# Substitutions in a minibinder designed against NADH dehydrogenase

The target was NADH dehydrogenase from the Terrabacteria group, or possibly one domain of it.

Target sequence: MIVQICVGSSCYLKGAERIVELFQTAIAEHKLEDDITLAGSFCTGKCNRIGVTVTVNDEVYTGITTENFKDFFTEKVLKPIEAERKGLGNGMSDAEKI

Starting binder sequence: SNKKEKIIKIVEEEGEDLKIMFRTMYIIFEQMAKKGDRALMEKEKEEMINYLKKEGLEELAELIKEISVDELIEVMKEFKN

In silico complex, binder last:
């Protein structure tokens, strides 16, 4: 899993640093160093102070803040990895729904 | 090397925003190095170079281009407080 964090937004540089630090801490706490690679991106996203743009593989998420980080990490990072490790792919659930 | 010292001086003189970006990128490069992901480190370095050129920091971008990713990590570590 590659997680890209937009670090090139000049109007939210301290926010991006904080989000990268939170990712570093969460990855270490969950022992996901082998599962997750952090990358920086330098794309100039919309500079509207909504938060940090984070891309998880190919899915773009905007407005990531210290307040919503824990929920974001749990739902978009941790749960997909845990489901993959246990063979409980969400895509299989979608197929069963039909 | 003389290039690393020049890079450090330029970053220190440019102000807090660039120091913050260098501290942030240290975290990213350090974890890539621990994982041995050398190709991704080179890609990140190239993206950083392109960003700095767009910001009007061409001398800094050219100096970074001339050092290795390992030397770049050493430079960025200087801004880890």
């Amino acid at each position: 899993m590659i997680v890209q964090i937009c670090v090139g937004s000049s109007c939210y540089l301290k926010g991006a640093e904080r989000i990268v630090e939170l990712f570093q801490t969460a990855i270490a706490e969950h022992k996901l160093e082998d599962d997750i690679t952090l990358a920086g991106s330098f794309c100039t996203g919309k500079c509207n102070r909504i938060g940090v743009t984070v891309t998880v593989n190919d899915e773009v998420y905007t407005g990531i803040t210290t307040e919503n980080f824990k929920d974001f990490f749990t739902e978009k990072v941790l749960k997909p990895i845990e489901a993959e490790r246990k063979g409980l792919g969400n895509g299989m659930s979608d197929a069963e729904k039909i | 090397s003389n290039k690393k010292e020049k890079i450090i001086k330029i970053v220190e003189e440019e102000g807090e925003d660039l120091k913050i970006m260098f501290r942030t990128m240290y975290i990213i490069f350090e974890q890539m190095a621990k994982k041995g992901d050398r190709a991704l480190m080179e890609k990140e370095k190239e993206e950083m170079i392109n960003y700095l050129k767009k910001e009007g920091l061409e001398e800094l971008a050219e100096l970074i281009k001339e050092i290795s990713v390992d030397e770049l990590i050493e430079v960025m570590k200087e801004f880890k407080n």

All structures and outcomes were computed rather than measured, with binding changes reflecting how a structure prediction model rated each variant's interface.

## Trial 1

The starting binder received four substitutions: I to K at position 27, E to Y at 44, E to Q at 47 and I to V at 49. Predicted affinity was lower. In helix 2, K27 formed salt bridges with target E17 and E21 but gave up isoleucine's contact with Q24. In helix 3, Y44 hydrogen-bonded to target Q4 instead of the G40 backbone, Q47 largely withdrew from target F42, and position 49 stayed outside the interface. The new polar contacts apparently did not repay these losses, and the starting design remained the incumbent.

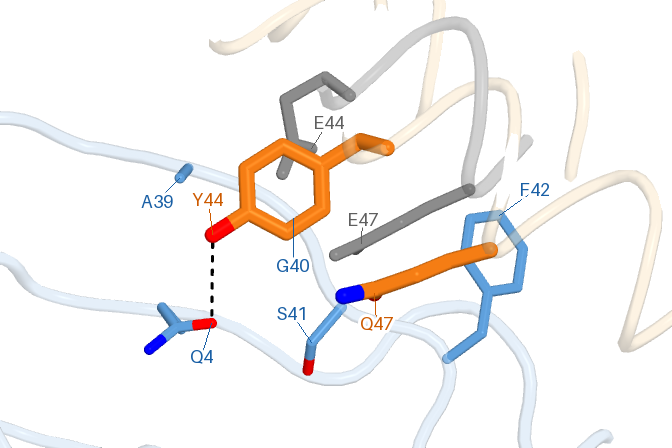
E to Y at 44 and E to Q at 47 near target Q4, G40 and F42, with old side chains gray, new ones orange and target residues blue. Dashes in these pictures mark polar contacts in a single prediction; the text counts only contacts that most of the models share.

## Trial 2

Substituting D to P at position 17, I to M at 27, D to K at 37 and E to M at 47 was predicted to stabilize the complex. M27 kept isoleucine's packing against target V20 and Q24 and also reached E21. M47 lay against target F42, as glutamate had, but plausibly offered the ring a better, nonpolar partner. P17 only grazed target L13, and loop position 37 remained marginal. Credit could not be apportioned, and all four passed into the new incumbent.

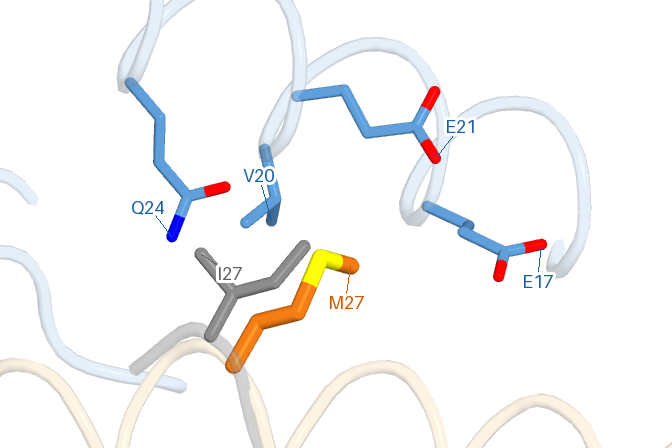
I to M at 27 beside target E17, V20, E21 and Q24.

## Trial 3

A variant with I to F at position 20, R to W at 23 and L to V at 40 scored far below the incumbent. F20 met target Y12 in place of L13 and K14. W23 rested on target E17 but could not reproduce arginine's salt bridge, while V40 lost a faint contact with target T37. Two bulky rings on one turn of helix 2 may have fitted poorly.

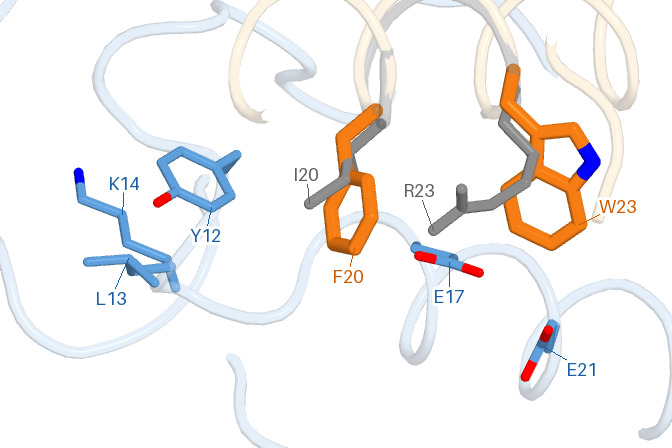
I to F at 20 and R to W at 23 near target Y12, L13, K14 and E17.

## Trial 4

The combination of K to M at position 35, E to N at 44 and K to R at 54 gave higher predicted affinity. M35 traded lysine's hydrogen bonds to the target backbone for packing on E33 and D34. N44 preserved the contacts with target A39 and G40, including the backbone hydrogen bond, and may have benefited from doing so without a charge. R54 hydrogen-bonded to the backbone of target F42, whereas lysine had leaned on T44. Binder P17 and I20 also settled against target Y12. The three substitutions were carried forward together as the incumbent.

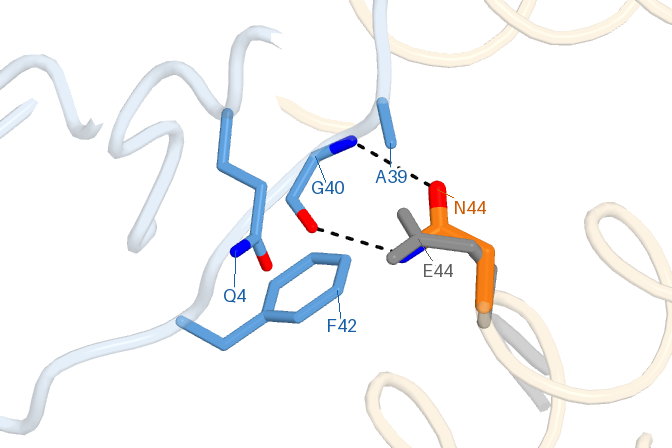
E to N at 44 with target Q4, A39, G40 and F42.

## Trial 5

Changing S to G at position 1, Q to N at 31 and F to L at 79 was expected to hurt binding. Only position 31 touched the target, where asparagine packed against L38 and hydrogen-bonded to its backbone after glutamine had merely brushed Q24 and E33. Neighboring binder residues M27, M32 and M35 each lost a contact, so the shorter amide may have gained its bond at their expense.

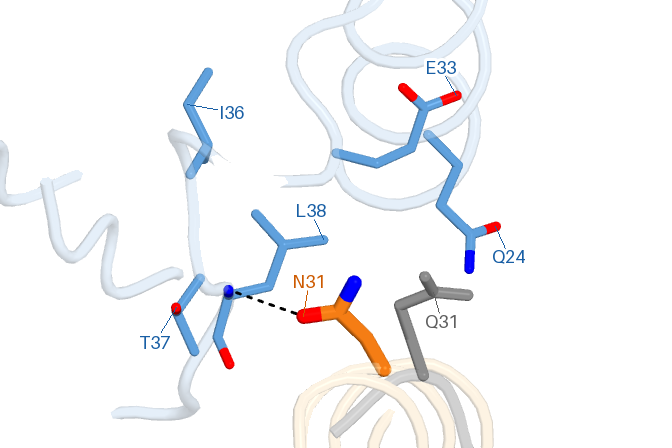
Q to N at 31 near target Q24, E33 and L38.

## Trial 6

Together, P to G at position 17, M to L at 47, Y to D at 51 and E to A at 55 were predicted to destabilize the complex strongly. G17 gave up proline's packing on target S9 and Y12. D51 retained tyrosine's hydrogen bonds to target S9 but no longer reached C43, and it placed a charge beside F42. L47 still met F42, and position 55 remained peripheral. Loss of the two rings was a plausible cause.

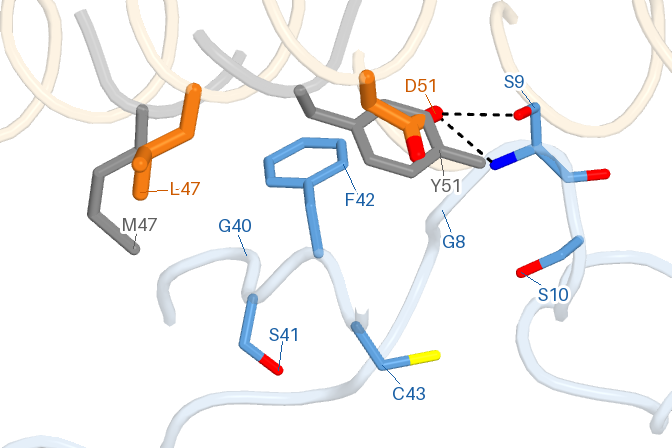
Y to D at 51 and M to L at 47 near target G8, S9, F42 and C43.

## Trial 7

With R to A at position 23, M to L at 27, M to H at 47 and E to Q at 55, predicted affinity was essentially unchanged, and the incumbent was kept. A23 lost the salt bridge to target E17, but binder K80 formed new ones with E17 and E21, possibly compensating. L27 packed only on target V20, H47 stayed against F42, and Q55 made no lasting contact. Arginine and the two methionines thus appeared replaceable in this combination.

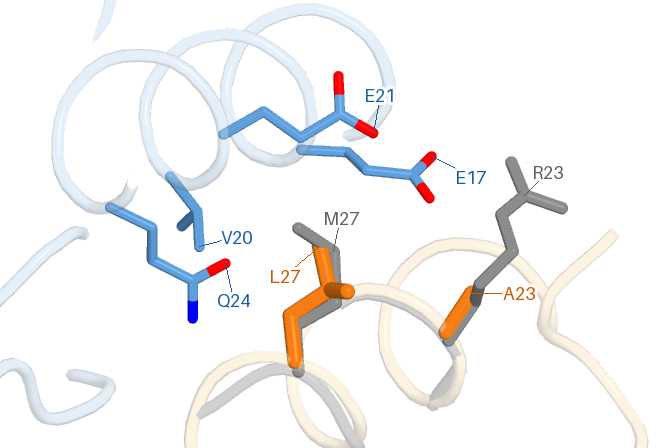
M to L at 27 and R to A at 23 beside target E17, V20, E21 and Q24.

## Trial 8

The variant carrying L to M at position 18, Q to N at 31 and M to L at 35 scored below the incumbent. M18 lost a slight contact with target S9, and N31 this time only skimmed L38. Shorter, branched L35 failed to reproduce methionine's packing on target E33 and D34. Binder P17 and M21 also left target S9, suggesting that helix 2 had loosened at both ends.

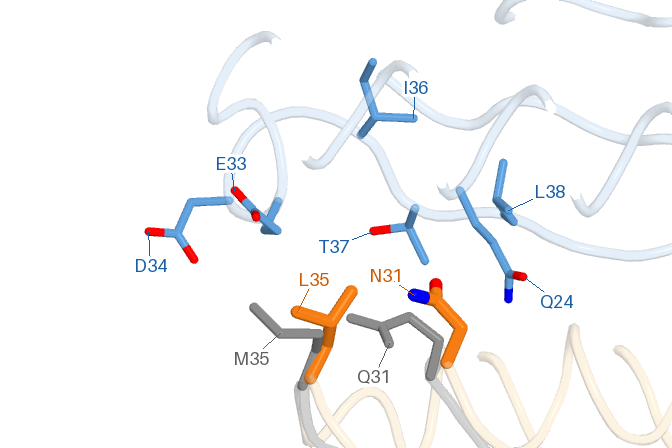
M to L at 35 and Q to N at 31 near target E33, D34, T37 and L38.

## Trial 9

Predicted affinity after I to T at position 20, M to S at 32, M to E at 47 and Y to P at 51 was much lower. T20 left target Y12, S32 exchanged packing on T37 for a hydrogen bond to the L38 backbone, and E47 scarcely reached F42. P51 kept only F42 from tyrosine's partners, losing G8, S9 and C43. Proline may also have distorted helix 3, since binder R54 lost its hydrogen bond too.

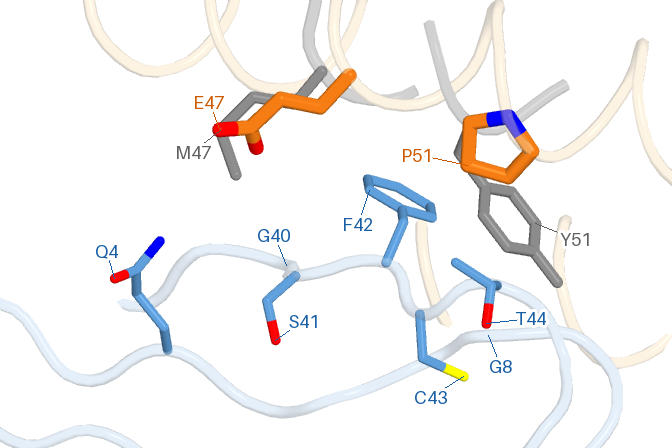
Y to P at 51 and M to E at 47 near target G8, F42 and C43.

## Trial 10

Three substitutions in helix 2, M to Y at position 21, R to K at 23 and M to R at 25, were expected to hurt binding severely. The variant could not be placed reliably on the target, so its contacts were unknown. In the incumbent, both methionines packed on target V7 and F42, while R23 paired with E17. A rigid ring and a charge probably suited that nonpolar patch poorly.

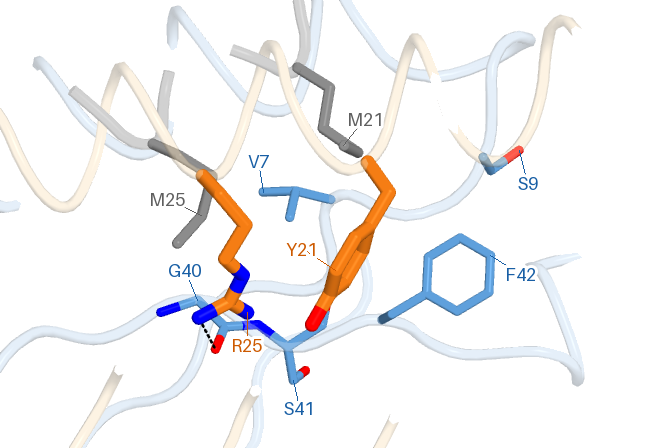
M to R at 25 and M to Y at 21 near target V7, S9, G40 and F42.

## Trial 11

Introducing L to V at position 18, I to Q at 28, M to H at 35 and E to K at 55 lowered predicted affinity sharply. Q28 hydrogen-bonded to the backbone of target I5 and A39 but abandoned isoleucine's packing on V20. H35 replaced packing on target E33 and D34 with hydrogen bonds to E33 and T37. Peripheral positions 18 and 55 lost their faint contacts. The added hydrogen bonds seemed a poor exchange for nonpolar packing.

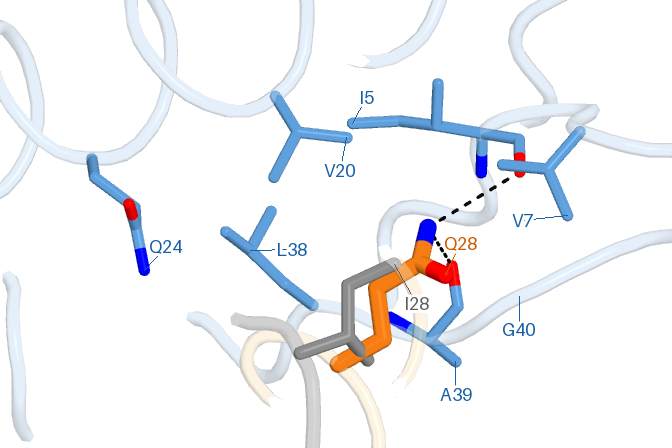
I to Q at 28 among target I5, V20, A39 and G40.

## Trial 12

The set of M to L at position 25, L to Y at 40, R to K at 54 and E to D at 55 was predicted to destabilize the complex. L25 held target V7 and F42 but no longer reached G40, and K54 lost arginine's hydrogen bond to the F42 backbone. Y40 extended leucine's contact with target T37 to I2 and A39, while D55 stayed marginal. The extra coverage apparently could not offset the losses around F42.

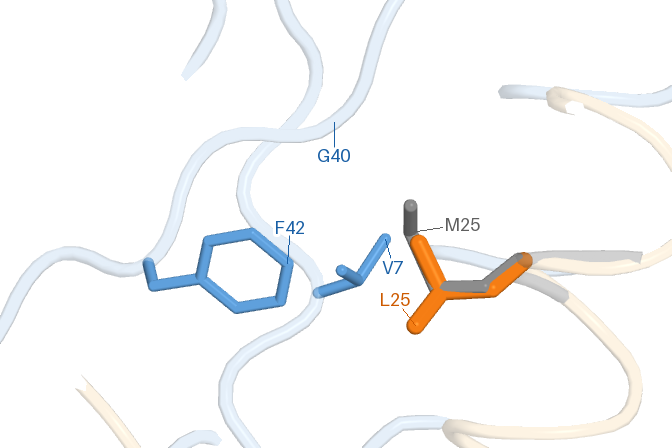
M to L at 25 against target V7, G40 and F42.

## Trial 13

A design bearing K to H at position 37, N to D at 44 and E to N at 55 scored well below the incumbent. H37 turned a faint contact with target T37 into packing and a hydrogen bond, and N55 lay clear of the target. D44 kept the bond to the target G40 backbone but lost A39, and binder P17 and I20 left target Y12. Restoring a charge at position 44 may have been costly, because carboxylates are hard to strip of water.

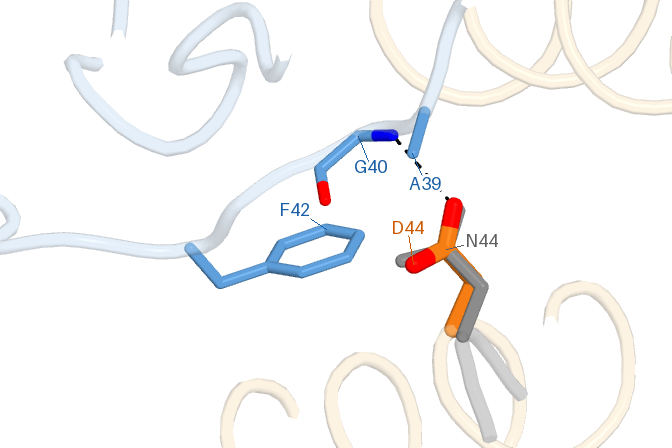
N to D at 44 beside target A39, G40 and F42.

## Trial 14

Substitution of L to V at position 18, I to M at 20, R to Y at 23 and Q to L at 31 was expected to hurt binding. M20 kept target Y12 and added E17. Y23 replaced the salt bridge to target E17 with packing and a hydrogen bond to E21, while positions 18 and 31 remained marginal. Binder M27 shifted from target Q24 toward E17. These mixed changes did not clearly explain the decline.

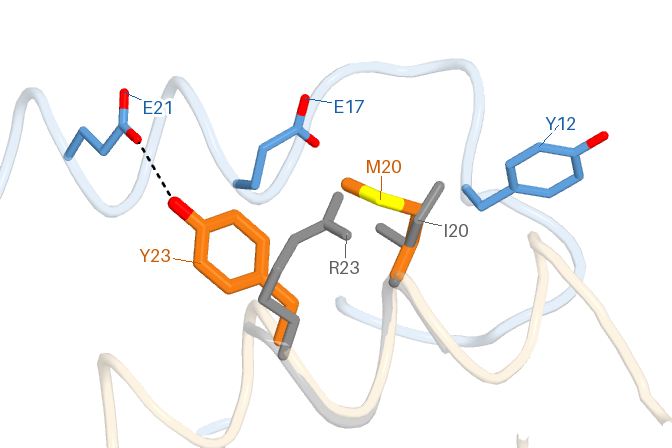
I to M at 20 and R to Y at 23 near target Y12, E17 and E21.

## Trial 15

Combining L to Q at position 18, K to Y at 37, M to R at 47 and M to A at 48 was predicted to destabilize the complex markedly. Q18 gained a hydrogen bond to target S9, R47 gained one to Q4, and Y37 packed on T37. Positions 47 and 48 both still touched target F42, but alanine offered far less surface than methionine. Binder M21 and M25 also lost target V7 and G40, respectively, suggesting a weakened hydrophobic center.

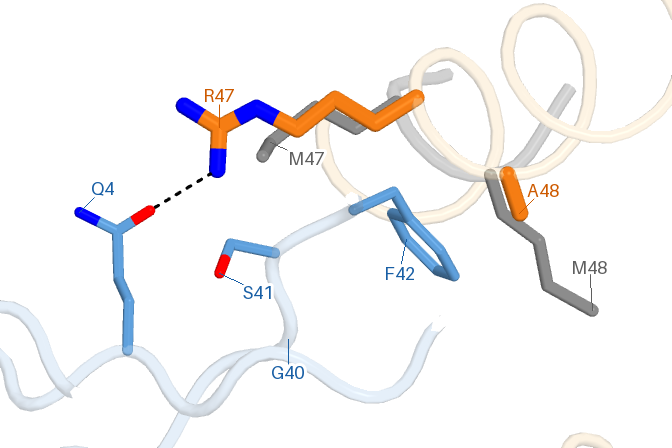
M to R at 47 and M to A at 48 near target Q4 and F42.

## Trial 16

The variant with M to K at position 27, M to D at 32 and M to E at 47 scored level with the incumbent and did not replace it. K27 exchanged methionine's packing for salt bridges with target E17 and E21, D32 largely released T37, and E47 still lay on F42. These positions evidently tolerated charge together, which suggested that lysine at 27 and glutamate at 47 had not alone caused the declines in trials 1 and 9.

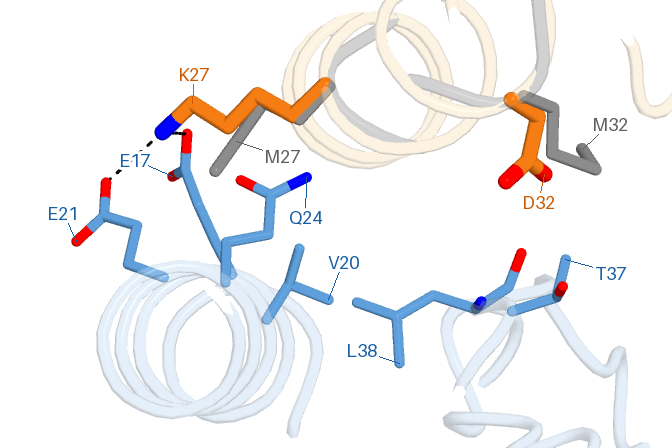
M to K at 27 and M to D at 32 near target E17, E21, T37 and L38.

## Trial 17

For L to Q at position 18, M to I at 35, N to D at 44 and Y to H at 51, predicted affinity was far lower. Q18 again hydrogen-bonded to target S9, and I35 packed on T37 rather than E33 and D34. D44 kept the bond to target G40 but reintroduced a charge. H51 preserved both hydrogen bonds to target S9 yet missed C43, suggesting, as in trial 6, that those bonds alone could not stand in for tyrosine.

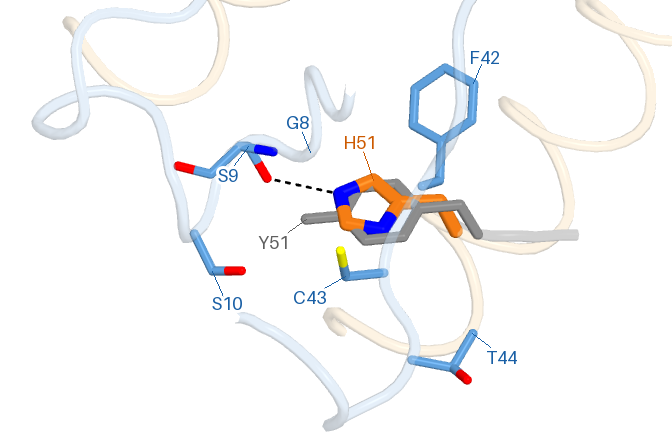
Y to H at 51 among target G8, S9, F42 and C43.

## Trial 18

Changing P to S at position 17, M to Q at 25, I to Y at 28 and M to H at 32 was expected to hurt binding greatly. No dependable binding arrangement emerged from which to read contacts. All four original residues had packed on the target, including M25 on V7, G40 and F42, and I28 on V20 and A39. A polar amide and a bulky ring at these two central sites plausibly disrupted the fit.

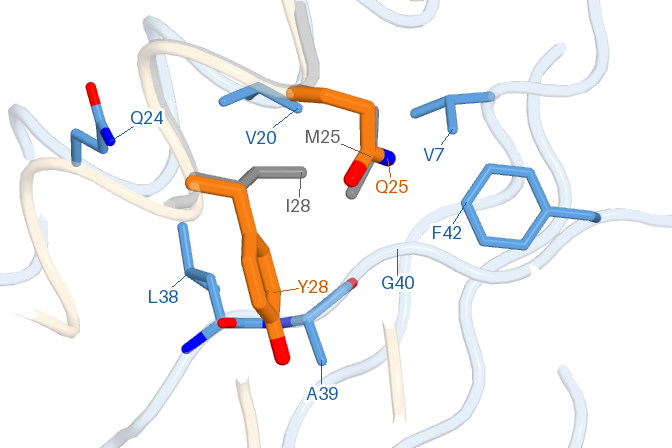
I to Y at 28 and M to Q at 25 near target V7, V20, A39 and F42, with the variant laid onto the incumbent's pose.

## Trial 19

Three aromatic substitutions, I to W at position 20, M to F at 25 and Y to F at 51, scored far below the incumbent. W20 met target K14 instead of Y12. F25 kept methionine's partners but may have crowded binder M21, which lost target V7 and S9. Lacking a hydroxyl, F51 made neither hydrogen bond to target S9 and also lost C43, suggesting that a ring alone was insufficient.

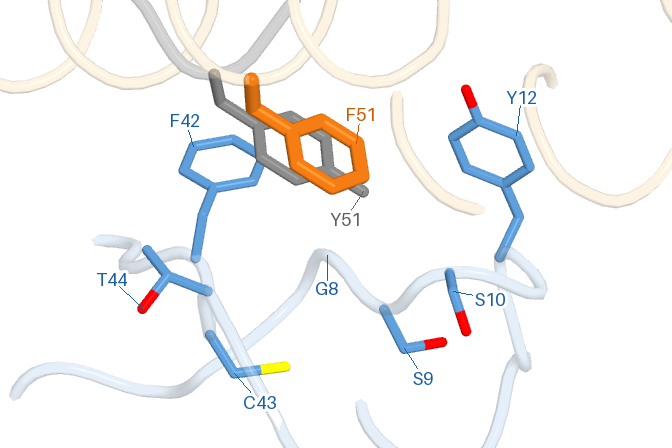
Y to F at 51 among target G8, S9, F42 and C43.

## Final design

The best design came from trial 4 and scored far above the start, with a confidently predicted interface. It carried D to P at position 17, I to M at 27, K to M at 35, D to K at 37, E to N at 44, E to M at 47 and K to R at 54.

Final binder sequence: SNKKEKIIKIVEEEGEPLKIMFRTMYMIFEQMAKMGKRALMEKNKEMMINYLKREGLEELAELIKEISVDELIEVMKEFKN

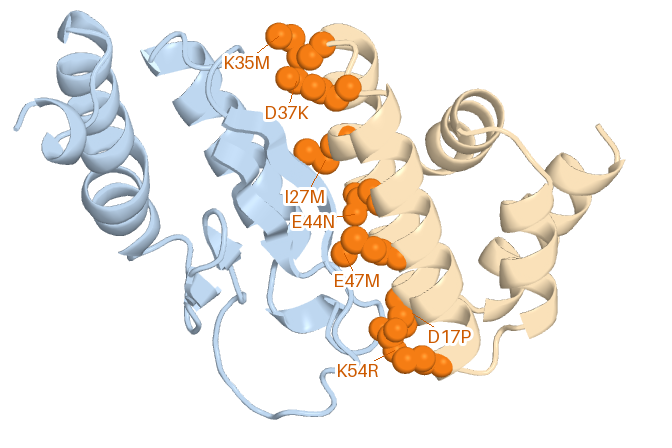
The final complex, with the target pale blue, the binder pale orange and side chains that differ from the start as orange spheres.

## What the predictions favored

Because substitutions always came in groups, preferences at individual positions remained inferences. The predictions favored a nonpolar center, with flexible methionines at binder positions 21, 25 and 48 around target F42 and V7, and isoleucine at 28 against target V20 and A39. Binder Y51 supplied both a ring for packing and a hydroxyl for target S9, and every variant replacing it scored far lower.

Around this center, the predictions favored a neutral amide at binder position 44 for the target G40 backbone, arginine at 54 for the F42 backbone, proline at 17 and isoleucine at 20 against Y12, and methionine at 35 along E33 and D34. Binder positions 23, 27, 32 and 47 were more permissive, with positive charge at 23 or 27 able to pair with target E17.

The predictions argued against charge, added bulk or truncation in the center, large aromatics at binder position 20, aspartate at 44, and new hydrogen bonds gained at the cost of existing packing.